The target was a YokE-like PH domain-containing protein from Caryophanon.

Target sequence: MFFLRKLQNERTLQRIYIGHGHPITRYRQSIAYSEAQVIQQHERILASIAVQLPEAIHRHMYGLLVATSERLLFITSSRHYGSFFDIYPYDTIEQLRTRRLKQTEIVLRFRRMEKVFIVSFVDERLSEFRQVIRAQMQPSS

Starting nanobody, numbered sequentially along the chain like the target: QVQLVESGGGLVQAGGSLRLSCAASGFTIKDGNSYWYRQAPGKEREWVAAIASVRDRTEYADSVKGRFTISRDNAKNTVYLQMNSLKPEDTAVYYCYVNDFRHYWGQGTQVTVSA

Modelled complex:
Amino acid sequence: MFFLRKLQNERTLQRIYIGHGHPITRYRQSIAYSEAQVIQQHERILASIAVQLPEAIHRHMYGLLVATSERLLFITSSRHYGSFFDIYPYDTIEQLRTRRLKQTEIVLRFRRMEKVFIVSFVDERLSEFRQVIRAQMQPSS
Amino acid sequence: QVQLVESGGGLVQAGGSLRLSCAASGFTIKDGNSYWYRQAPGKEREWVAAIASVRDRTEYADSVKGRFTISRDNAKNTVYLQMNSLKPEDTAVYYCYVNDFRHYWGQGTQVTVSA
Repeated sequence: MFFLRKLQNERTLQRIYIGHGHPITRYRQSIAYSEAQVIQQHERILASIAVQLPEAIHRHMYGLLVATSERLLFITSSRHYGSFFDIYPYDTIEQLRTRRLKQTEIVLRFRRMEKVFIVSFVDERLSEFRQVIRAQMQPSS
Repeated sequence: QVQLVESGGGLVQAGGSLRLSCAASGFTIKDGNSYWYRQAPGKEREWVAAIASVRDRTEYADSVKGRFTISRDNAKNTVYLQMNSLKPEDTAVYYCYVNDFRHYWGQGTQVTVSA
């Protein structure tokens, strides 16, 4: 039996969760929480981006939008509001779109609900992230 | 005002059952995804179960699969957690959490499972 625990250095985790060259400071606690408590032993991370919730929803809530082999996750941790994650099963997502206002946003649409995430670092990872989610939303045959 | 109120916690012997309720007011609970989390003393808050607004898709943490069942009664605007075959390690404060456009948390209800 094999499990990965605290074997990853910070540079590797930065690459996995937010991408090369992006500041890790605001996401370090969320990355640690994800590794320690959220990603299950059989789960693989397929793509991840750094996000922030809109200020109208919560000021200064930074987190990770993580697509795994099992599910889409929003993962957040802060000493101000604690640690938690949201689960978005792929088969409940009806639409994924990107919109460009003052900030670039990812919008997930469910039956009668939308979730909006502000993309913290706009680069090629956003396109790859969308591709992964769209592939996961399609039923396997 | 939006409010989530948990109830049904208590003391139970190992092997017993409890049913937790989470009643919502100020919004329609089926429009969001509903979750149960728990937190034991000295531990991080951990996810237990989820029920999606779409097709009532349910998911469970591996530690509770086969023992716990999450459900929703839309007429009562309430989410439930049926907990069977309880173990001492299930002892925790159980929190209802609903993800609509905002993140809503209940106050928690204590579950204590004695050996």

Every structure and every change in binding described here was computed, and none was measured.

## Variant 1: Arg102Tyr

We begin in the binder's CDR3, with Arg102Tyr. The arginine had no consistent contact with the target. The predicted effect was positive, and this variant became the parent sequence.

Tyr102 lay against Ile57 in a target loop, where an aromatic ring probably made a better partner than a flexible, charged chain. Elsewhere, the binder's Asp31 gained a salt bridge to target Arg112 and its Asn33 a hydrogen bond to the backbone of target Ile87, while its Val54 lost contact with target Arg111.

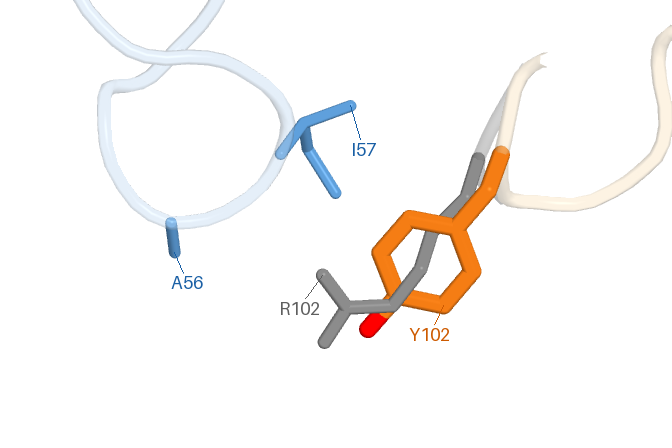
Arg102Tyr near target Ala56 and Ile57, with the old side chain in gray, the new one in orange and target residues in blue. The close-ups each come from a single predicted structure, whose polar contacts are dashed; the text follows the consensus of the predictions, so the two can differ.

## Variant 2: Val54Leu

Val54Leu lengthened a CDR2 side chain that rested on Thr92, in a target helix. Predicted affinity fell, and valine stayed.

Leucine still touched Thr92, but the neighboring binder residue, Arg55, lost its hydrogen bond to the backbone of target Asp91. The extra bulk may have nudged the loop without adding a useful contact.

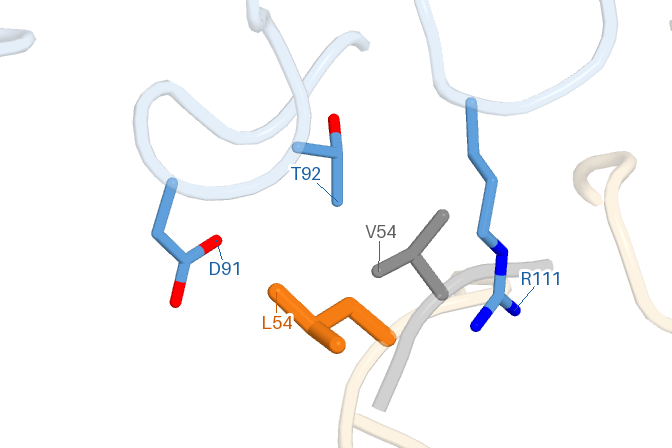
Val54Leu beside target Asp91, Thr92 and Arg111.

## Variant 3: Asn33Asp

In CDR1, Asn33Asp replaced the amide that hydrogen-bonded to the backbone of target Ile87. Predicted affinity held about level, and the swap was not kept.

Aspartate only grazed target Ile87 and Tyr88. The lost hydrogen bond apparently contributed little.

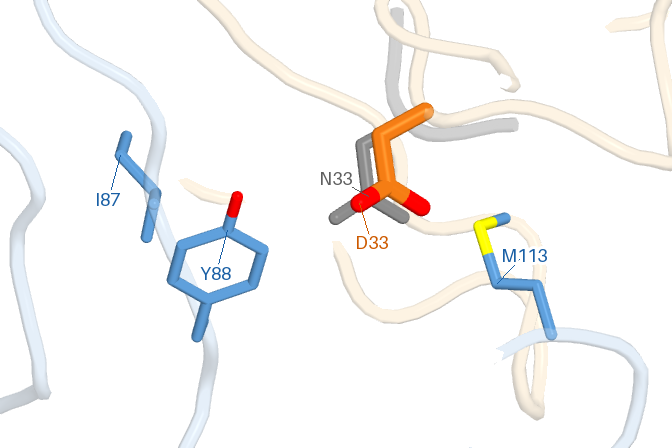
Asn33Asp with target Ile87, Tyr88 and Met113.

## Variant 4: Arg57Thr and Asp100Glu

Here two swaps came together. Arg57Thr, in CDR2, replaced a salt-bridge partner of target Asp91. Asp100Glu, in CDR3, lengthened a residue whose backbone hydrogen-bonded to target Lys115. Predicted affinity rose, and both entered the parent sequence.

Thr57 hardly reached Asp91, and Glu100 kept the same backbone bond. These contacts did not explain the gain, and this variant alone could not assign it to either swap.

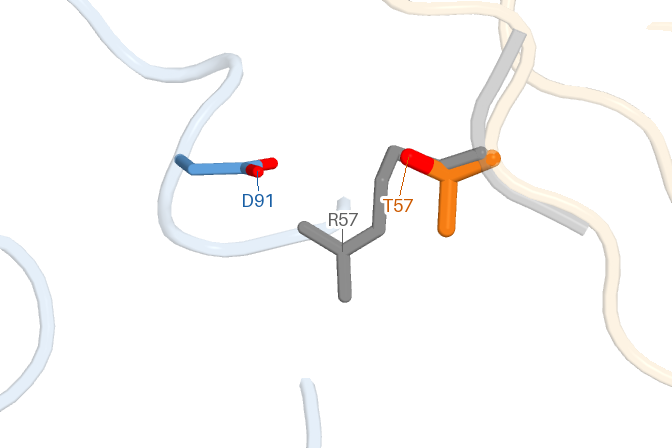
Arg57Thr next to target Asp91.

## Variant 5: Ala52Phe

Ala52Phe put a ring in place of a CDR2 methyl group that touched target Pro89. The predicted effect was strongly positive, so the parent sequence took on Phe52.

The ring contacted both Pro89 and Ile87, at the end of a target strand. It probably covered a nonpolar patch that alanine was too small to bury. The gain came even though the binder's Asn33 lost its hydrogen bond to Ile87, again suggesting that this bond was dispensable.

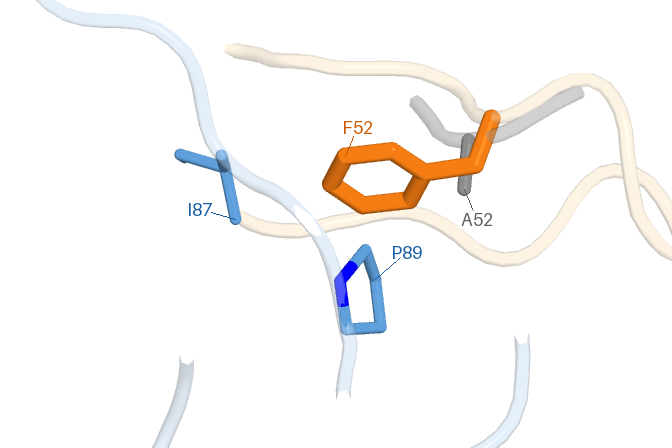
Ala52Phe with target Ile87 and Pro89.

## Variant 6: Val54Leu and Thr57Arg

This variant combined two CDR2 swaps, Val54Leu and Thr57Arg. Valine sat against target Thr92, while threonine had no stable partner. Predicted affinity was essentially unchanged, and neither swap was retained.

Leu54 kept the Thr92 contact. Arg57 lay against target Pro89 and Asp91 and formed a salt bridge with the latter, but the binder's Arg55 lost its own bridge to that aspartate. One arginine seemed simply to have replaced the other. The binder's His103 also picked up a contact with target His58.

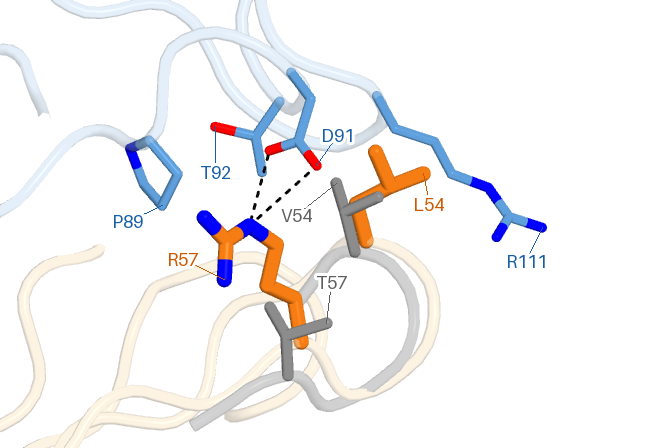
Thr57Arg and Val54Leu with target Pro89, Asp91, Thr92 and Arg111.

## Variant 7: Glu100Asp

Glu100Asp restored the starting residue at the CDR3 position whose backbone bonded to target Lys115. Predicted affinity fell, so glutamate remained.

The backbone bond survived, but the binder lost the hydrogen bond from Asn99 to target Asp86 and the contact between Tyr102 and target Ile57. Glutamate may therefore have helped indirectly, by supporting the shape of CDR3. This also suggested that it had contributed to the gain in variant 4.

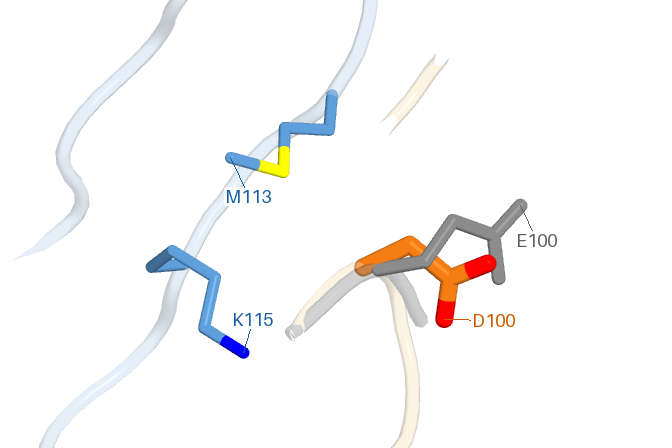
Glu100Asp near target Met113 and Lys115.

## Variant 8: Asp31Tyr

Back in CDR1, Asp31Tyr exchanged the acid that paired with target Arg112 for an uncharged ring. Predicted affinity fell sharply, and the swap was dropped.

No reliable binding pose emerged. Losing the salt bridge may have contributed, but without a dependable structure the cause remained uncertain.

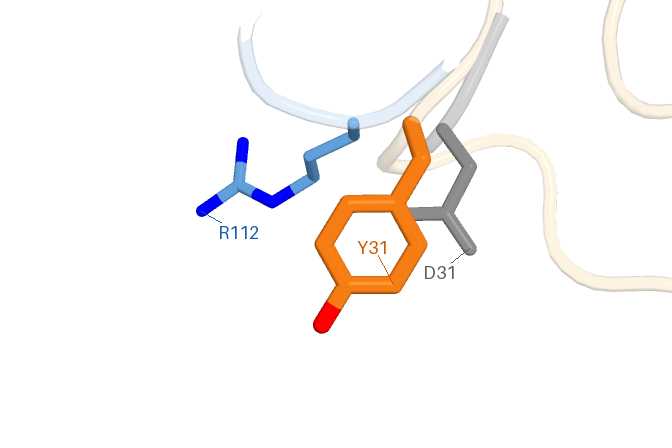
Asp31Tyr near target Arg112, with the variant laid onto the parent sequence's pose.

## Variant 9: Ala50Ile

Ala50Ile enlarged a CDR2 residue that only brushed target Ile87. The predicted effect was neutral, and alanine stayed.

Ile50 made fuller contact with Ile87, and the binder's Lys30 and Val54 gained contacts with target Arg112 and Arg111, respectively. However, the binder's Tyr35 no longer rested on Ile87, and its Glu59 lost a salt bridge to target Arg71. The gains and losses appeared to cancel.

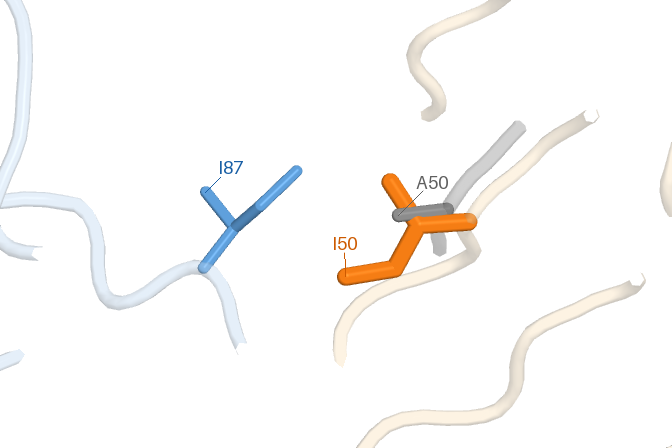
Ala50Ile beside target Ile87.

## Variant 10: Tyr35Phe

Tyr35Phe removed a single hydroxyl from CDR1. The tyrosine lay across target Asp86 and Ile87 and hydrogen-bonded to the Ile87 backbone. The predicted effect was strongly negative, and the parent sequence kept tyrosine.

This variant could not be placed on the target with confidence. Since phenylalanine preserved the ring, the hydroxyl's bond to the target strand was probably an important anchor.

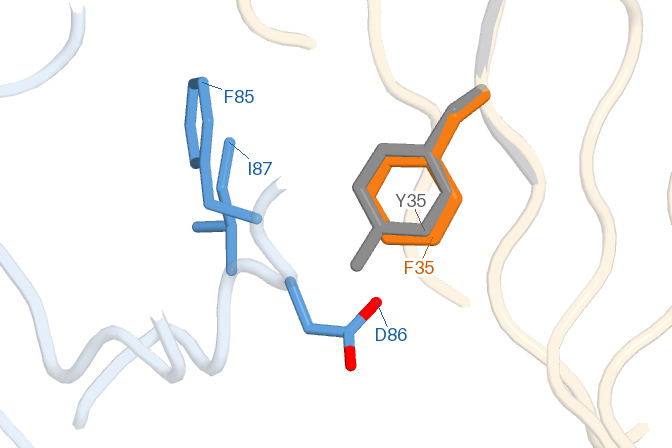
Tyr35Phe with target Phe85, Asp86 and Ile87, laid onto the parent sequence's pose.

## Variant 11: Phe52Arg

Phe52Arg introduced a positive charge where the CDR2 ring covered target Ile87 and Pro89. Predicted affinity fell steeply, and Phe52 was retained.

The modelled complex had no trustworthy arrangement. Alongside the alanine result, this suggested that the site needed nonpolar bulk. Arginine offered size, but its charge would be costly to bury there.

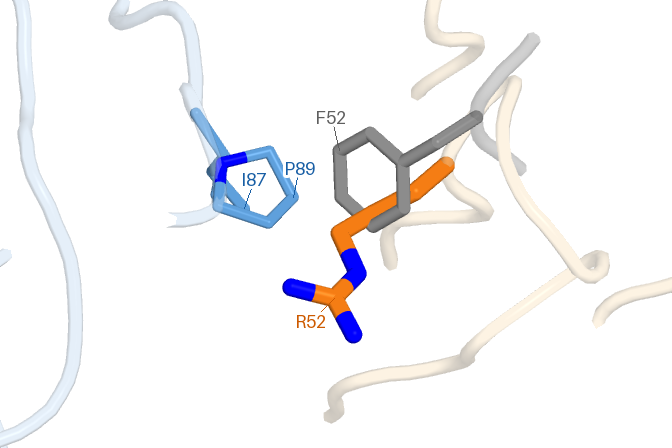
Phe52Arg with target Ile87 and Pro89.

## Variant 12: Asp31Tyr and Glu59Val

Asp31Tyr returned, now with Glu59Val in CDR2. Both original acids formed salt bridges, Asp31 with target Arg112 and Glu59 with target Arg71. Predicted affinity hardly moved, and the pair was not adopted.

Tyr31 rested against Arg112, while Val59 lightly touched target Ile87. The Asp31 salt bridge thus could not have been indispensable, despite the large fall in variant 8. The effect of Tyr31 seemed to depend on position 59, though the contacts did not show why.

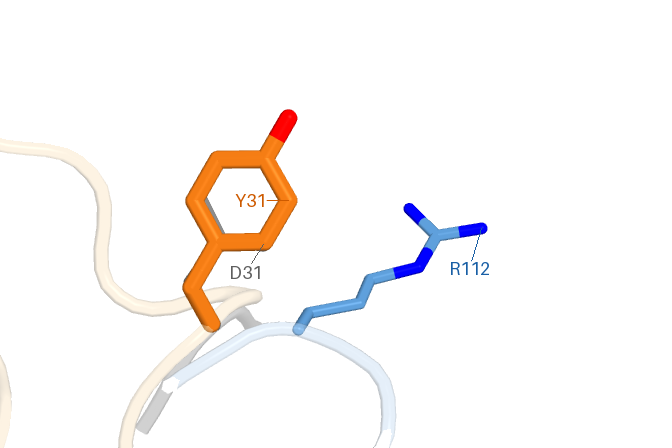
Asp31Tyr beside target Arg112.

## Variant 13: Glu59Asn and Asn99Ile

Glu59Asn removed the charge facing target Arg71. Alongside it, Asn99Ile replaced a CDR3 amide that sat against target Asp86 and hydrogen-bonded to Asp86, Tyr88 and Lys115. The predicted effect was large and negative, and both swaps were discarded.

No convincing pose was found. Asn99Ile was the likelier cause, because an isoleucine side chain cannot make hydrogen bonds and Glu59 had been replaceable in variant 12. Neither swap was tested alone, however.

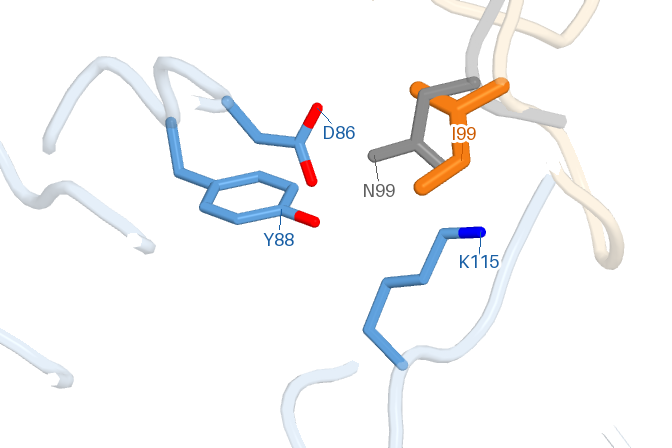
Asn99Ile among target Asp86, Tyr88 and Lys115, laid onto the parent sequence's pose.

## Variant 14: Tyr97Lys

Tyr97Lys changed a CDR3 residue that lay on target Phe84 and Asp86 and hydrogen-bonded to the aspartate. Predicted affinity fell a long way, leaving the parent sequence as it was.

Lysine kept the Phe84 contact but did not pair with Asp86, despite its opposite charge. The binder's Asn99 lost its hydrogen bonds to target Asp86, Tyr88 and Lys115, while its Tyr102 gained contacts with target Leu53, Phe84 and Asp86. Tyr97 had probably helped hold CDR3 in position, and the new contacts did not compensate.

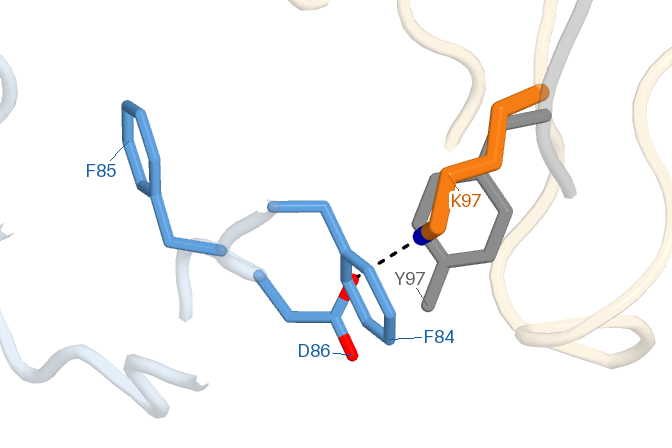
Tyr97Lys with target Phe84, Phe85 and Asp86.

## Variant 15: Ala50Asn

Ala50Asn placed an amide at the CDR2 position that just skimmed target Ile87. The predicted effect was strongly negative, and alanine was kept.

Asn50 also scarcely touched Ile87. The binder's Trp47 lost contact with that residue, and its Phe101 came away from target Ile57, although its His103 gained a contact with target His58. Since alanine and isoleucine were both tolerated, polarity in these hydrophobic surroundings was a likelier problem than size.

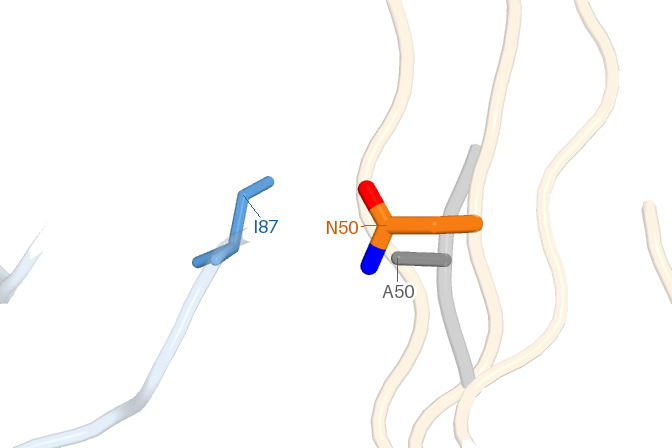
Ala50Asn beside target Ile87.

## Variant 16: Tyr97Gln

Tyr97Gln put a neutral amide in place of the CDR3 tyrosine that contacted target Phe84 and hydrogen-bonded to target Asp86. Predicted affinity fell heavily, and the swap was rejected.

The pose was too uncertain to interpret. Both lysine and glutamine could donate hydrogen bonds, yet neither replaced tyrosine, suggesting that this position needed a rigid ring with a well-placed hydroxyl.

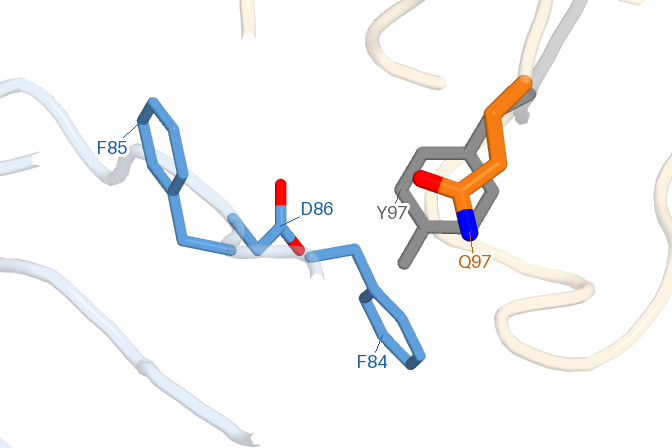
Tyr97Gln with target Phe84, Phe85 and Asp86.

## What the predictions favor

The best design overall was variant 5, which carried Ala52Phe, Arg57Thr, Asp100Glu and Arg102Tyr. Its predicted affinity was far above that of the starting nanobody, and its interface was modelled with confidence.

Final sequence: QVQLVESGGGLVQAGGSLRLSCAASGFTIKDGNSYWYRQAPGKEREWVAAIFSVRDTTEYADSVKGRFTISRDNAKNTVYLQMNSLKPEDTAVYYCYVNEFYHYWGQGTQVTVSA

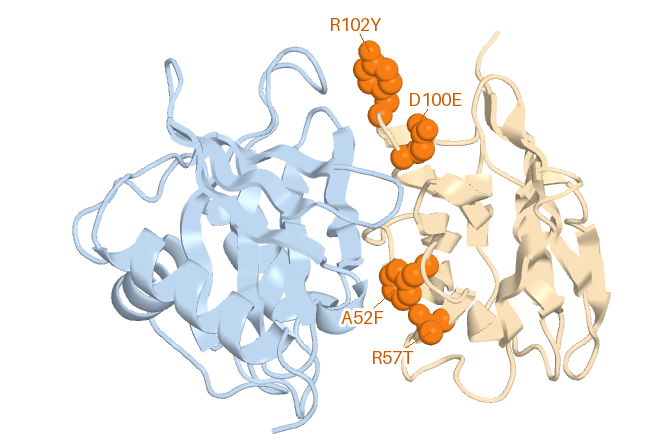
The whole final complex, with the target in pale blue, the binder in pale orange and the side chains that differ from the start as orange spheres.

The predictions favored a binder anchored on the target strand from Phe84 to Tyr88. On the binder, that meant Tyr35 bonding to the Ile87 backbone, Tyr97 contacting Phe84 and Asp86, and probably the amide of Asn99 linking Asp86, Tyr88 and Lys115. Framework residues Tyr37, Trp47 and Trp105 also lay along this strand, but were never varied.

Around that core, the predictions favored aromatic rings on nonpolar surfaces, with binder Phe52 over target Ile87 and Pro89, and binder Tyr102 against target Ile57. They also preferred a nonpolar residue at binder position 50, glutamate over aspartate at 100, and valine over leucine at 54 when swapped alone. Salt bridges from binder positions 31, 57 and 59 were more negotiable, depending on the accompanying swaps.

The changes to avoid in the binder were removing the hydroxyl at 35, replacing the ring at 97 with a flexible polar chain, introducing tyrosine at 31 on its own, and bringing polar or charged side chains to 50 or 52, beside the target's Ile87.